Replacements in a nanobody designed against a DUF2383 domain-containing protein

The surface covered by the binder lay on helices of a DUF2383 domain-containing protein from Bacillota, where charged and polar side chains were mixed with hydrophobic ones. Nothing here was measured; all structures and effects were predicted.

Target sequence: MNEDTRLLLKECDAGTKMAVDTIDQVLPSIHSSDFKNGLKKYRDAHVSFGDKLHALLSDGDEAAGDIGIMAKASARLMTGFRLMLDDSDKKIASMLTDGCNMGIKSIEKYLNQYTKASKEARKTAENIVRLEENMMEDLRPYL

Starting nanobody: QVQLQESGGGLVQPGGSLRLSCAASGTDLSLARNGWYRQAPGKERELVASISIAGITKYAESVEGRFTISRDNVKNTLYLQMNSLKPEDTAMYYCRDYITLSWGQGTQVTVSS

The predicted pose of the binder on its target:
């Protein structure tokens, strides 16, 4: 696979891993059962996209992936959300909404930067953007 | 490749009922927002009902209380139960996956005496 495709897929993979870790950190603190159950489904959706990204990366020679980038991104995000002690459902929904916006912004920047990425990689990135948009819409009642 | 296949349309009398199905392949409907749209001849395609990943449903005002959207995650199938059908419900009905923005080919619903 070309370099733009590989870099786009790796950035998307890091983003989905961050989303899963973030959701896992906040789930125990959520009081509303509807909010918690909906968020579990969004966790599963991010896992499913992560599996798709791994499948696309394994079709190329990606075994020597950049573990340092993904580890650094995960660590910073986990630290930020671990500091959300005793937070209300409103605060959690607000911070998750901010996370969705950051994810969309990042993916759109990567799409503009990696112009030679394959059609399939670009479509997968665009589908992740739409997942984040759907998630923000479902978070609105809890803001 | 994503494929959406609608079925269950047909001819029905006013006040009757139909259940539309949309079988999906190449996508997991449980991990996306999905919807039903309809298009009558000479009109724009309009949203009839949608269901979010979390299961939150929304309906067009003209069908609220008469139509029910649901999803079977095991069968990977989206449904639209249509009750108390009226002649103005006559249209081609389409399902849509909101992640991939894919459409099905449609199933015709005709309500006439």
């Amino acid at each position: 696979m070309n370099e733009d495709t590989r870099l786009l897929l790796k950035e998307c993979d890091a983003g989905t891993k961050m989303a899963v870790d973030t959701i896992d950190q906040v789930l125990p603190s959520i009081h509303s059962s509807d909010f918690k159950n909906g968020l579990k489904k969004y966790r599963d959706a991010h896992v499913s996209f992560g599996d798709k990204l791994h499948a696309l990366l394994s079709d190329g020679d990606e075994a020597a992936g950049d573990i340092g980038i993904m580890a650094k991104a995960s660590a910073r995000l986990m630290t930020g959300f671990r500091l959300m002690l005793d937070d209300s459902d409103k605060k959690i929904a607000s911070m998750l909404t901010d996370g969705c916006n950051m994810g969309i912004k990042s993916i759109e920047k990567y799409l503009n930067q990696y112009t030679k990425a394959s059609k399939e990689a670009r479509k997968t990135a665009e589908n992740i953007v739409r997942l984040e948009e759907n998630m923000m819409e479902d978070l609105r009642p809890y803001l | 490749q994503v494929q959406l296949q609608e079925s269950g349309g047909g001819l029905v009398q006013p006040g009757g009922s139909l259940r539309l199905s949309c079988a999906a392949s190449g996508t997991d409907l449980s991990l996306a927002r999905n919807g039903w749209y309809r298009q009558a001849p000479g009109k724009e395609r309009e949203l009839v009902a949608s269901i979010s990943i979390a299961g939150i449903t929304k309906y067009a005002e003209s069908v609220e209380g008469r139509f029910t959207i649901s999803r079977d995650n095991v069968k990977n199938t989206l449904y639209l139960q249509m009750n108390s059908l009226k002649p103005e419900d006559t249209a081609m009905y389409y399902c849509r996956d909101y992640i991939t923005l894919s459409w099905g080919q449609g199933t015709q619903v005709t309500v006439s005496s």

Numbering runs sequentially along each chain rather than by an antibody scheme. The target surface comprised residues from Gly38 to Phe49 and from Asn127 to Asp138. Each mutant was made from, and compared with, the best design so far, called the template. All replacements were in the nanobody's binding loops, CDR1 to CDR3. The starting design could not be placed on the target with confidence.

(1) The replacement p.Lys58Gly tended to worsen predicted binding. It removed a long, positively charged side chain from CDR2 and left a residue that permits more backbone movement. Neither design had a reliable pose, so no contact explained the result.

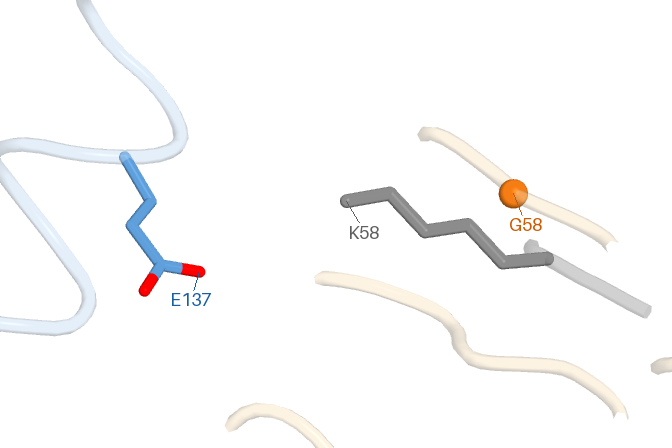
Close-up of p.Lys58Gly, with the old side chain in gray, the new one in orange and target Glu137 in blue. The close-ups each come from a single predicted structure, whose polar contacts are dashed; some don't hold up in repeat predictions, and the text doesn't count them.

(2) In CDR3, p.Leu101Glu weakened modelled binding. A hydrophobic side chain became an acidic one, which is generally costlier to bury, but the binder's placement remained too uncertain to say whether that mattered.

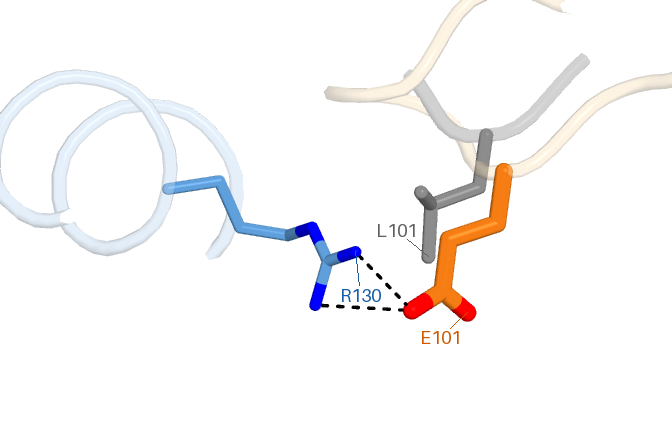
Close-up of p.Leu101Glu with target Arg130.

(3) The prediction for p.Arg33Tyr was a setback. This CDR1 position exchanged a flexible, positive side chain for a neutral aromatic ring. Loss of the charge may have contributed, although no dependable pose was available to show it.

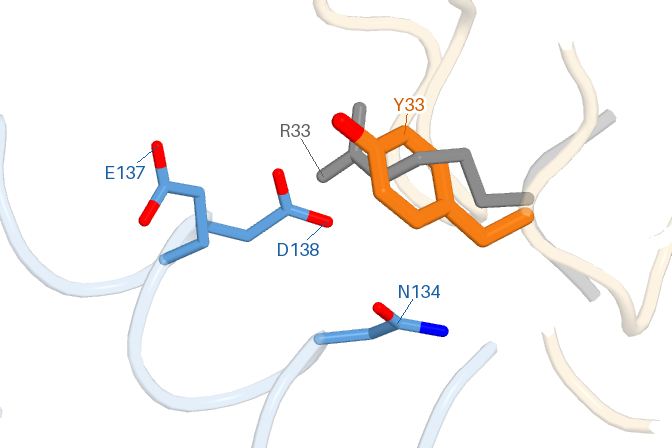
Close-up of p.Arg33Tyr with target Asn134, Glu137 and Asp138.

(4) The pair p.Ser52Tyr + p.Ile53Tyr tended to worsen computed binding. Neighbouring CDR2 residues, one small and polar and the other branched and hydrophobic, both became bulky aromatics. The binding mode stayed unresolved, and the effects of the replacements could not be separated.

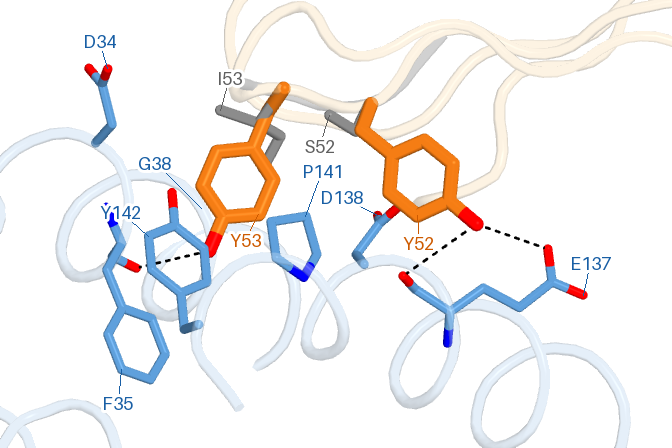
Close-up of p.Ser52Tyr + p.Ile53Tyr, the old binder laid onto the new pose, with target Asp34, Phe35, Gly38, Glu137, Asp138, Pro141 and Tyr142.

(5) In CDR3, p.Ile99Ser weakened predicted binding. Serine offers much less nonpolar surface than isoleucine, which was a possible cause, but neither design docked convincingly.

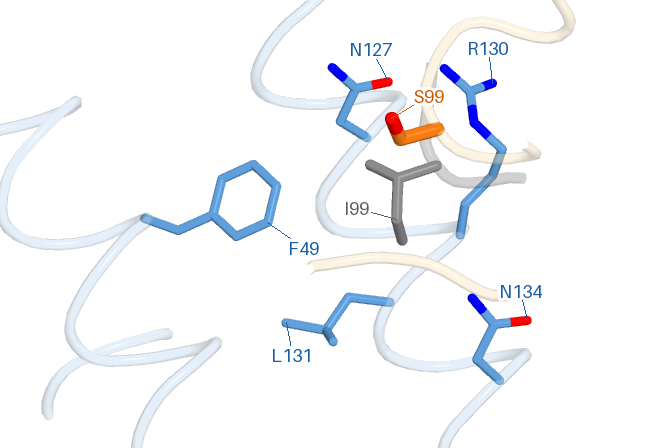
Close-up of p.Ile99Ser with target Phe49, Asn127, Arg130, Leu131 and Asn134.

(6) The computed result for p.Ile53Leu + p.Leu101Arg was a setback. The first replacement moved a side-chain branch in CDR2, and the second put a positive charge in place of a hydrophobic CDR3 residue. No trustworthy pose emerged, and neither could be blamed alone.

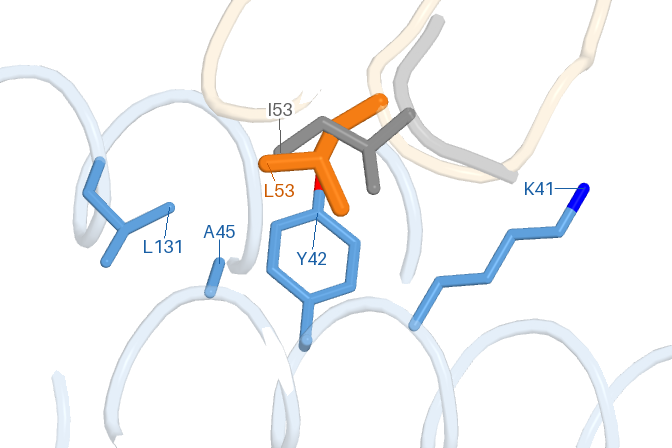
Close-up of p.Ile53Leu with target Lys41, Tyr42, Ala45 and Leu131.

(7) The replacement p.Ile99Tyr tended to worsen modelled binding, and the pose was again uncertain. Both a small polar residue and a large aromatic one had now fared worse than isoleucine, suggesting that this CDR3 position suited a compact aliphatic side chain.

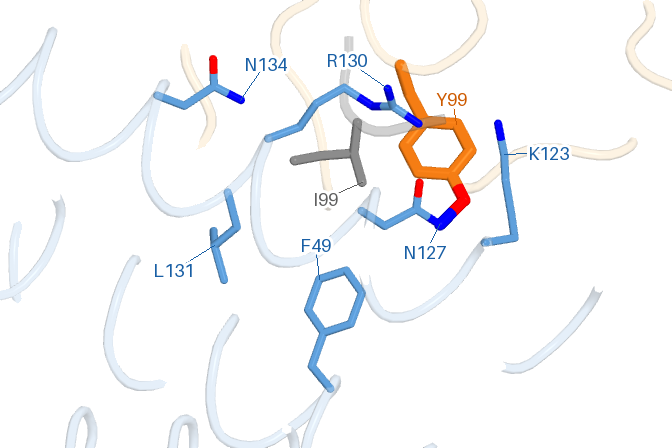
Close-up of p.Ile99Tyr with target Phe49, Lys123, Asn127, Arg130, Leu131 and Asn134.

(8) In CDR2, p.Ser52Leu weakened predicted binding. It removed a hydroxyl group and added hydrophobic bulk, with no reliable contacts to show which mattered. The starting design remained the template.

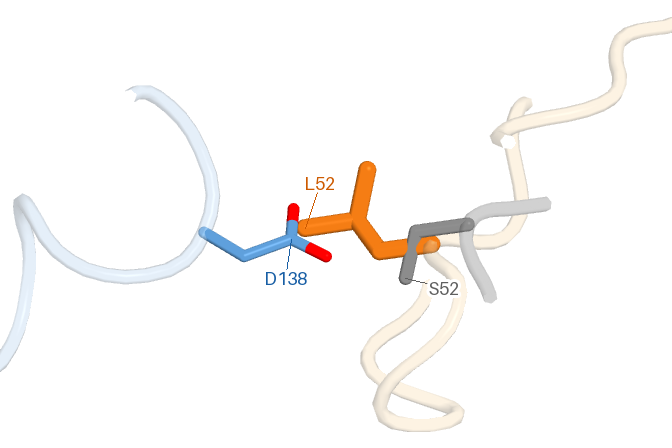
Close-up of p.Ser52Leu with target Asp138.

(9) The prediction for p.Leu31Phe + p.Tyr98Glu was a large improvement. The binder now took up a well-defined pose, with Phe31 of CDR1 resting against target Asp44, Ala45 and Ser48, while Glu98 of CDR3 only grazed target Arg130. The small alanine and serine side chains plausibly left room for a flat ring to lie against the helix. The glutamate may have complemented the arginine's charge, or removal of the tyrosine may have let CDR3 settle. Neither replacement was tested alone, so the gain belonged to the pair, and both entered the template.

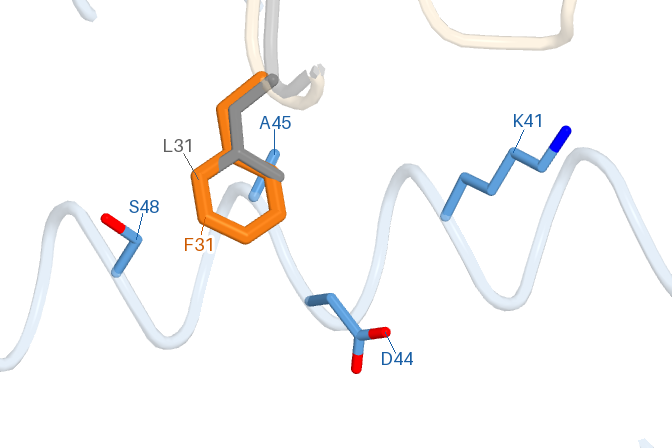
Close-up of p.Leu31Phe with target Lys41, Asp44, Ala45 and Ser48.

(10) In CDR3, p.Ile99Leu greatly weakened computed binding. In the template, Ile99 nestled against target Phe49, Asn127, Arg130 and Leu131, and its backbone formed a hydrogen bond with Arg130. The mutant could no longer be placed reliably. Leucine matches isoleucine in size but branches farther from the backbone, so, as serine and tyrosine had also lost, this partly hydrophobic patch appeared to favor isoleucine's particular shape.

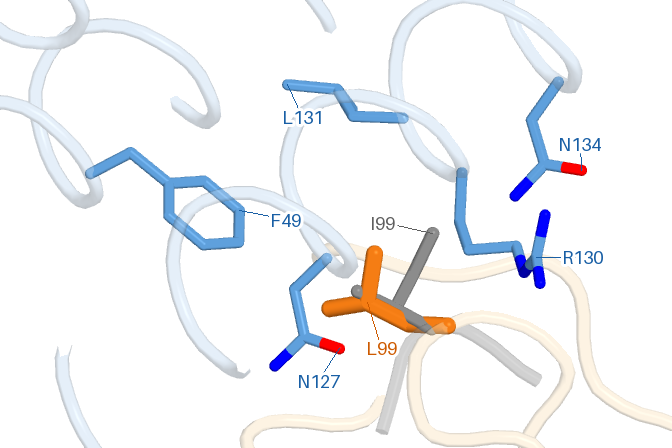
Close-up of p.Ile99Leu with target Phe49, Asn127, Arg130, Leu131 and Asn134.

(11) The modelled result for p.Arg33Lys was an improvement. Arg33 of CDR1 had lain against target Asn134, hydrogen-bonded to it and formed salt bridges with target Glu137 and Asp138. Lys33 kept only the packing against Asn134 and the bridge to Glu137, so the contacts alone did not explain the gain. Taken with the earlier tyrosine mutant, the result suggested that this acidic patch suited a positive charge, perhaps more easily accommodated on the slimmer lysine. Lys33 was carried forward.

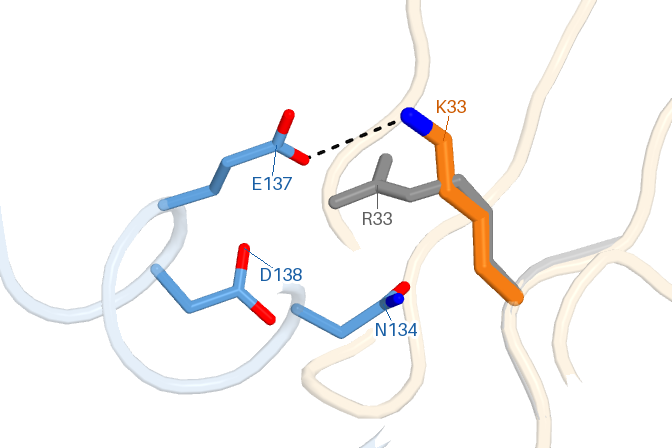
Close-up of p.Arg33Lys with target Asn134, Glu137 and Asp138.

(12) The replacement p.Ser30Gln tended to improve predicted binding. Neither serine nor the longer glutamine made lasting contact with the target from this CDR1 position. An indirect effect on the loop bearing Phe31 and Lys33 was possible, but the contacts gave no explanation. This mutant became the template.

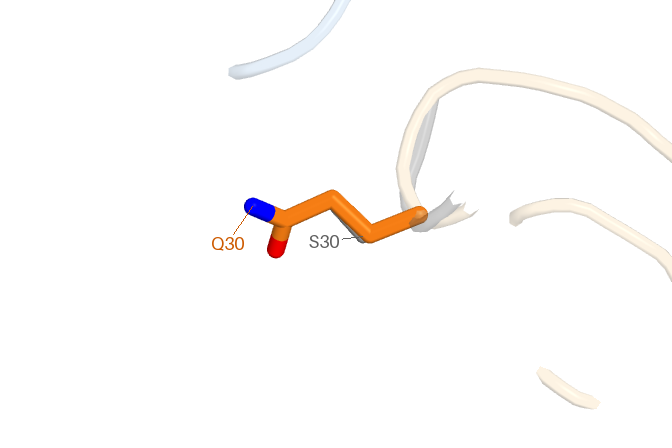
Close-up of p.Ser30Gln, with no target residue near enough to be drawn.

(13) The prediction for p.Glu98Pro was a large setback. Although the binder's Glu98 had only brushed target Arg130, the mutant lost its defined pose. Proline restricts the backbone and lacks an amide hydrogen, so it may have distorted CDR3 immediately before Ile99. Loss of the negative charge could also have contributed.

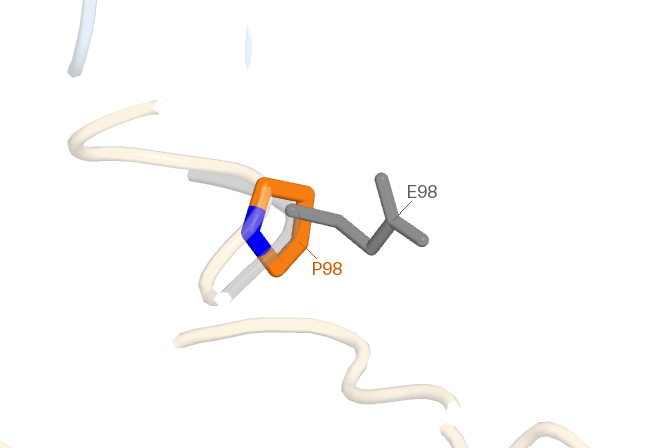
Close-up of p.Glu98Pro, the mutant laid onto the template's pose, with no target residue near enough to be drawn.

(14) In CDR3, p.Leu101Ala weakened modelled binding. Leu101 had leaned on target Arg130, whereas alanine made only glancing contact with Arg130 and target Lys123. Elsewhere, binder Ile99 gained packing against target Asn134, and binder Thr100 gained a backbone hydrogen bond to Lys123, but these did not compensate. Since glutamate had also fared worse here, a sizeable nonpolar side chain probably suited the arginine, whose hydrocarbon stem offers a packing surface.

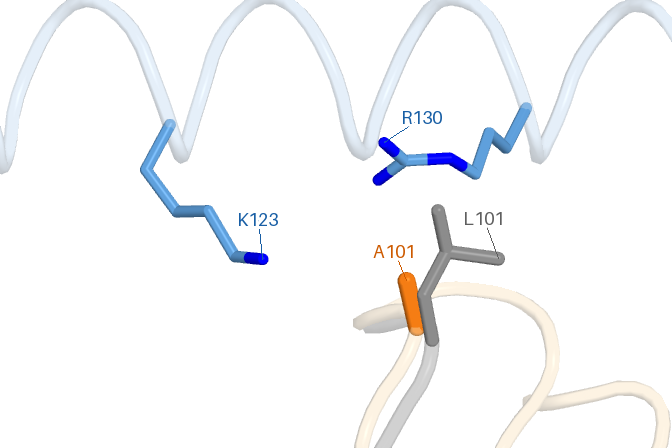
Close-up of p.Leu101Ala with target Lys123 and Arg130.

(15) The computed result for p.Ser52Met was a large setback. Ser52 of CDR2 had formed a hydrogen bond with target Asp138. Methionine instead pressed against target Asn134, Glu137 and Asp138, and binder Lys33 lost its packing against Asn134. A bulky nonpolar group among these polar residues probably both sacrificed the hydrogen bond and crowded the lysine, in keeping with the earlier mutants that enlarged position 52.

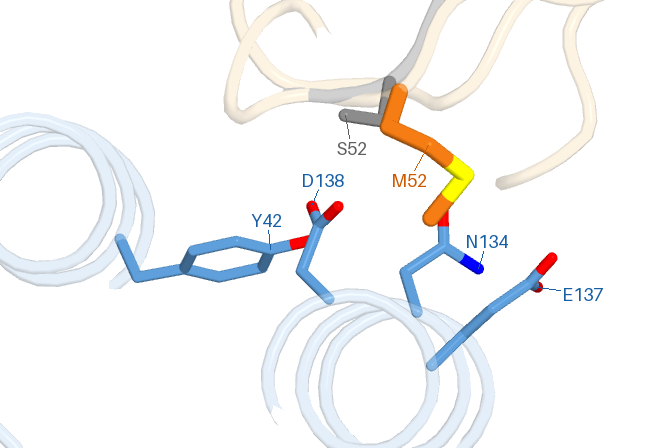
Close-up of p.Ser52Met with target Tyr42, Asn134, Glu137 and Asp138.

(16) The pair p.Phe31Val + p.Ser52Ile worsened predicted binding sharply. In the template, Phe31 covered target Asp44, Ala45 and Ser48, and Ser52 hydrogen-bonded to target Asp138; the mutant had no dependable pose. Valine lacks the reach and flat face of the ring, and isoleucine lacks the hydroxyl, so either replacement or both could have been responsible.

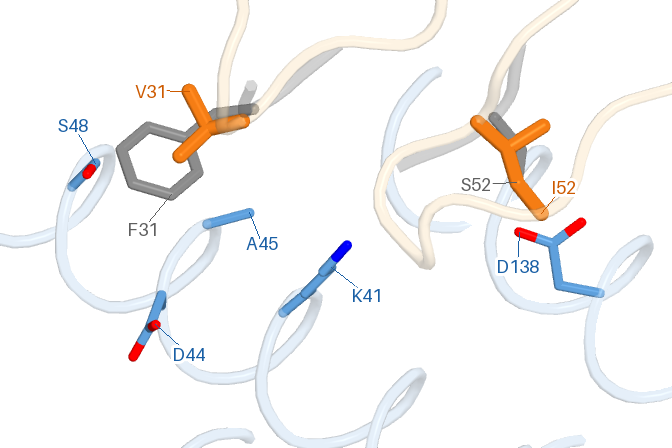
Close-up of p.Phe31Val + p.Ser52Ile with target Lys41, Asp44, Ala45, Ser48 and Asp138.

The best design was mutant 12, which carried p.Ser30Gln + p.Leu31Phe + p.Arg33Lys + p.Tyr98Glu. It was predicted to bind far better than the starting nanobody, through a confidently modelled interface.

Final nanobody: QVQLQESGGGLVQPGGSLRLSCAASGTDLQFAKNGWYRQAPGKERELVASISIAGITKYAESVEGRFTISRDNVKNTLYLQMNSLKPEDTAMYYCRDEITLSWGQGTQVTVSS

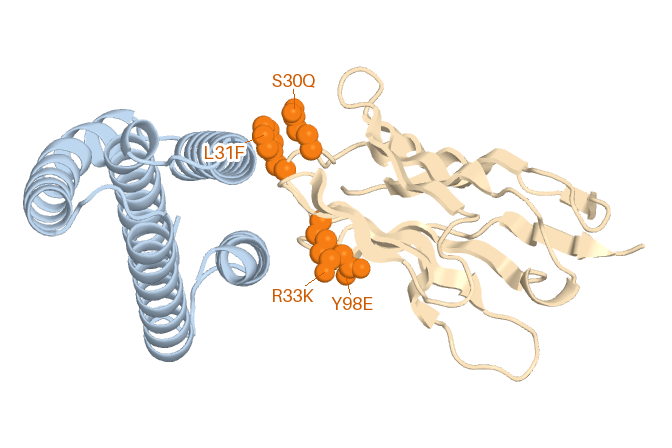
The whole final complex, with the target in pale blue, the binder in pale orange and side chains that differ from the start as orange spheres.

Against this target, the predictions favored well-fitted hydrophobic packing beside a few polar anchors. The packing came from an aromatic binder Phe31 on target Asp44, Ala45 and Ser48, a beta-branched Ile99 on target Phe49, Asn127, Arg130 and Leu131, and an aliphatic Leu101 on target Arg130. In CDR2, Ile53 met target Lys41 and Tyr42, and Ala54 and Ile56 met target Asp138, although none of these was tested alone. At the acidic patch, the predictions favored a lysine at binder position 33 paired with target Glu137, and a small hydroxyl side chain at position 52 for target Asp138. Binder Gln30 and Glu98 were also worth keeping despite little or no contact.

The predictions argued against bulk at binder position 52, tyrosine at 33, proline at 98, glycine at 58, a shortened or acidic side chain at 101, and every replacement tried at 99, even leucine.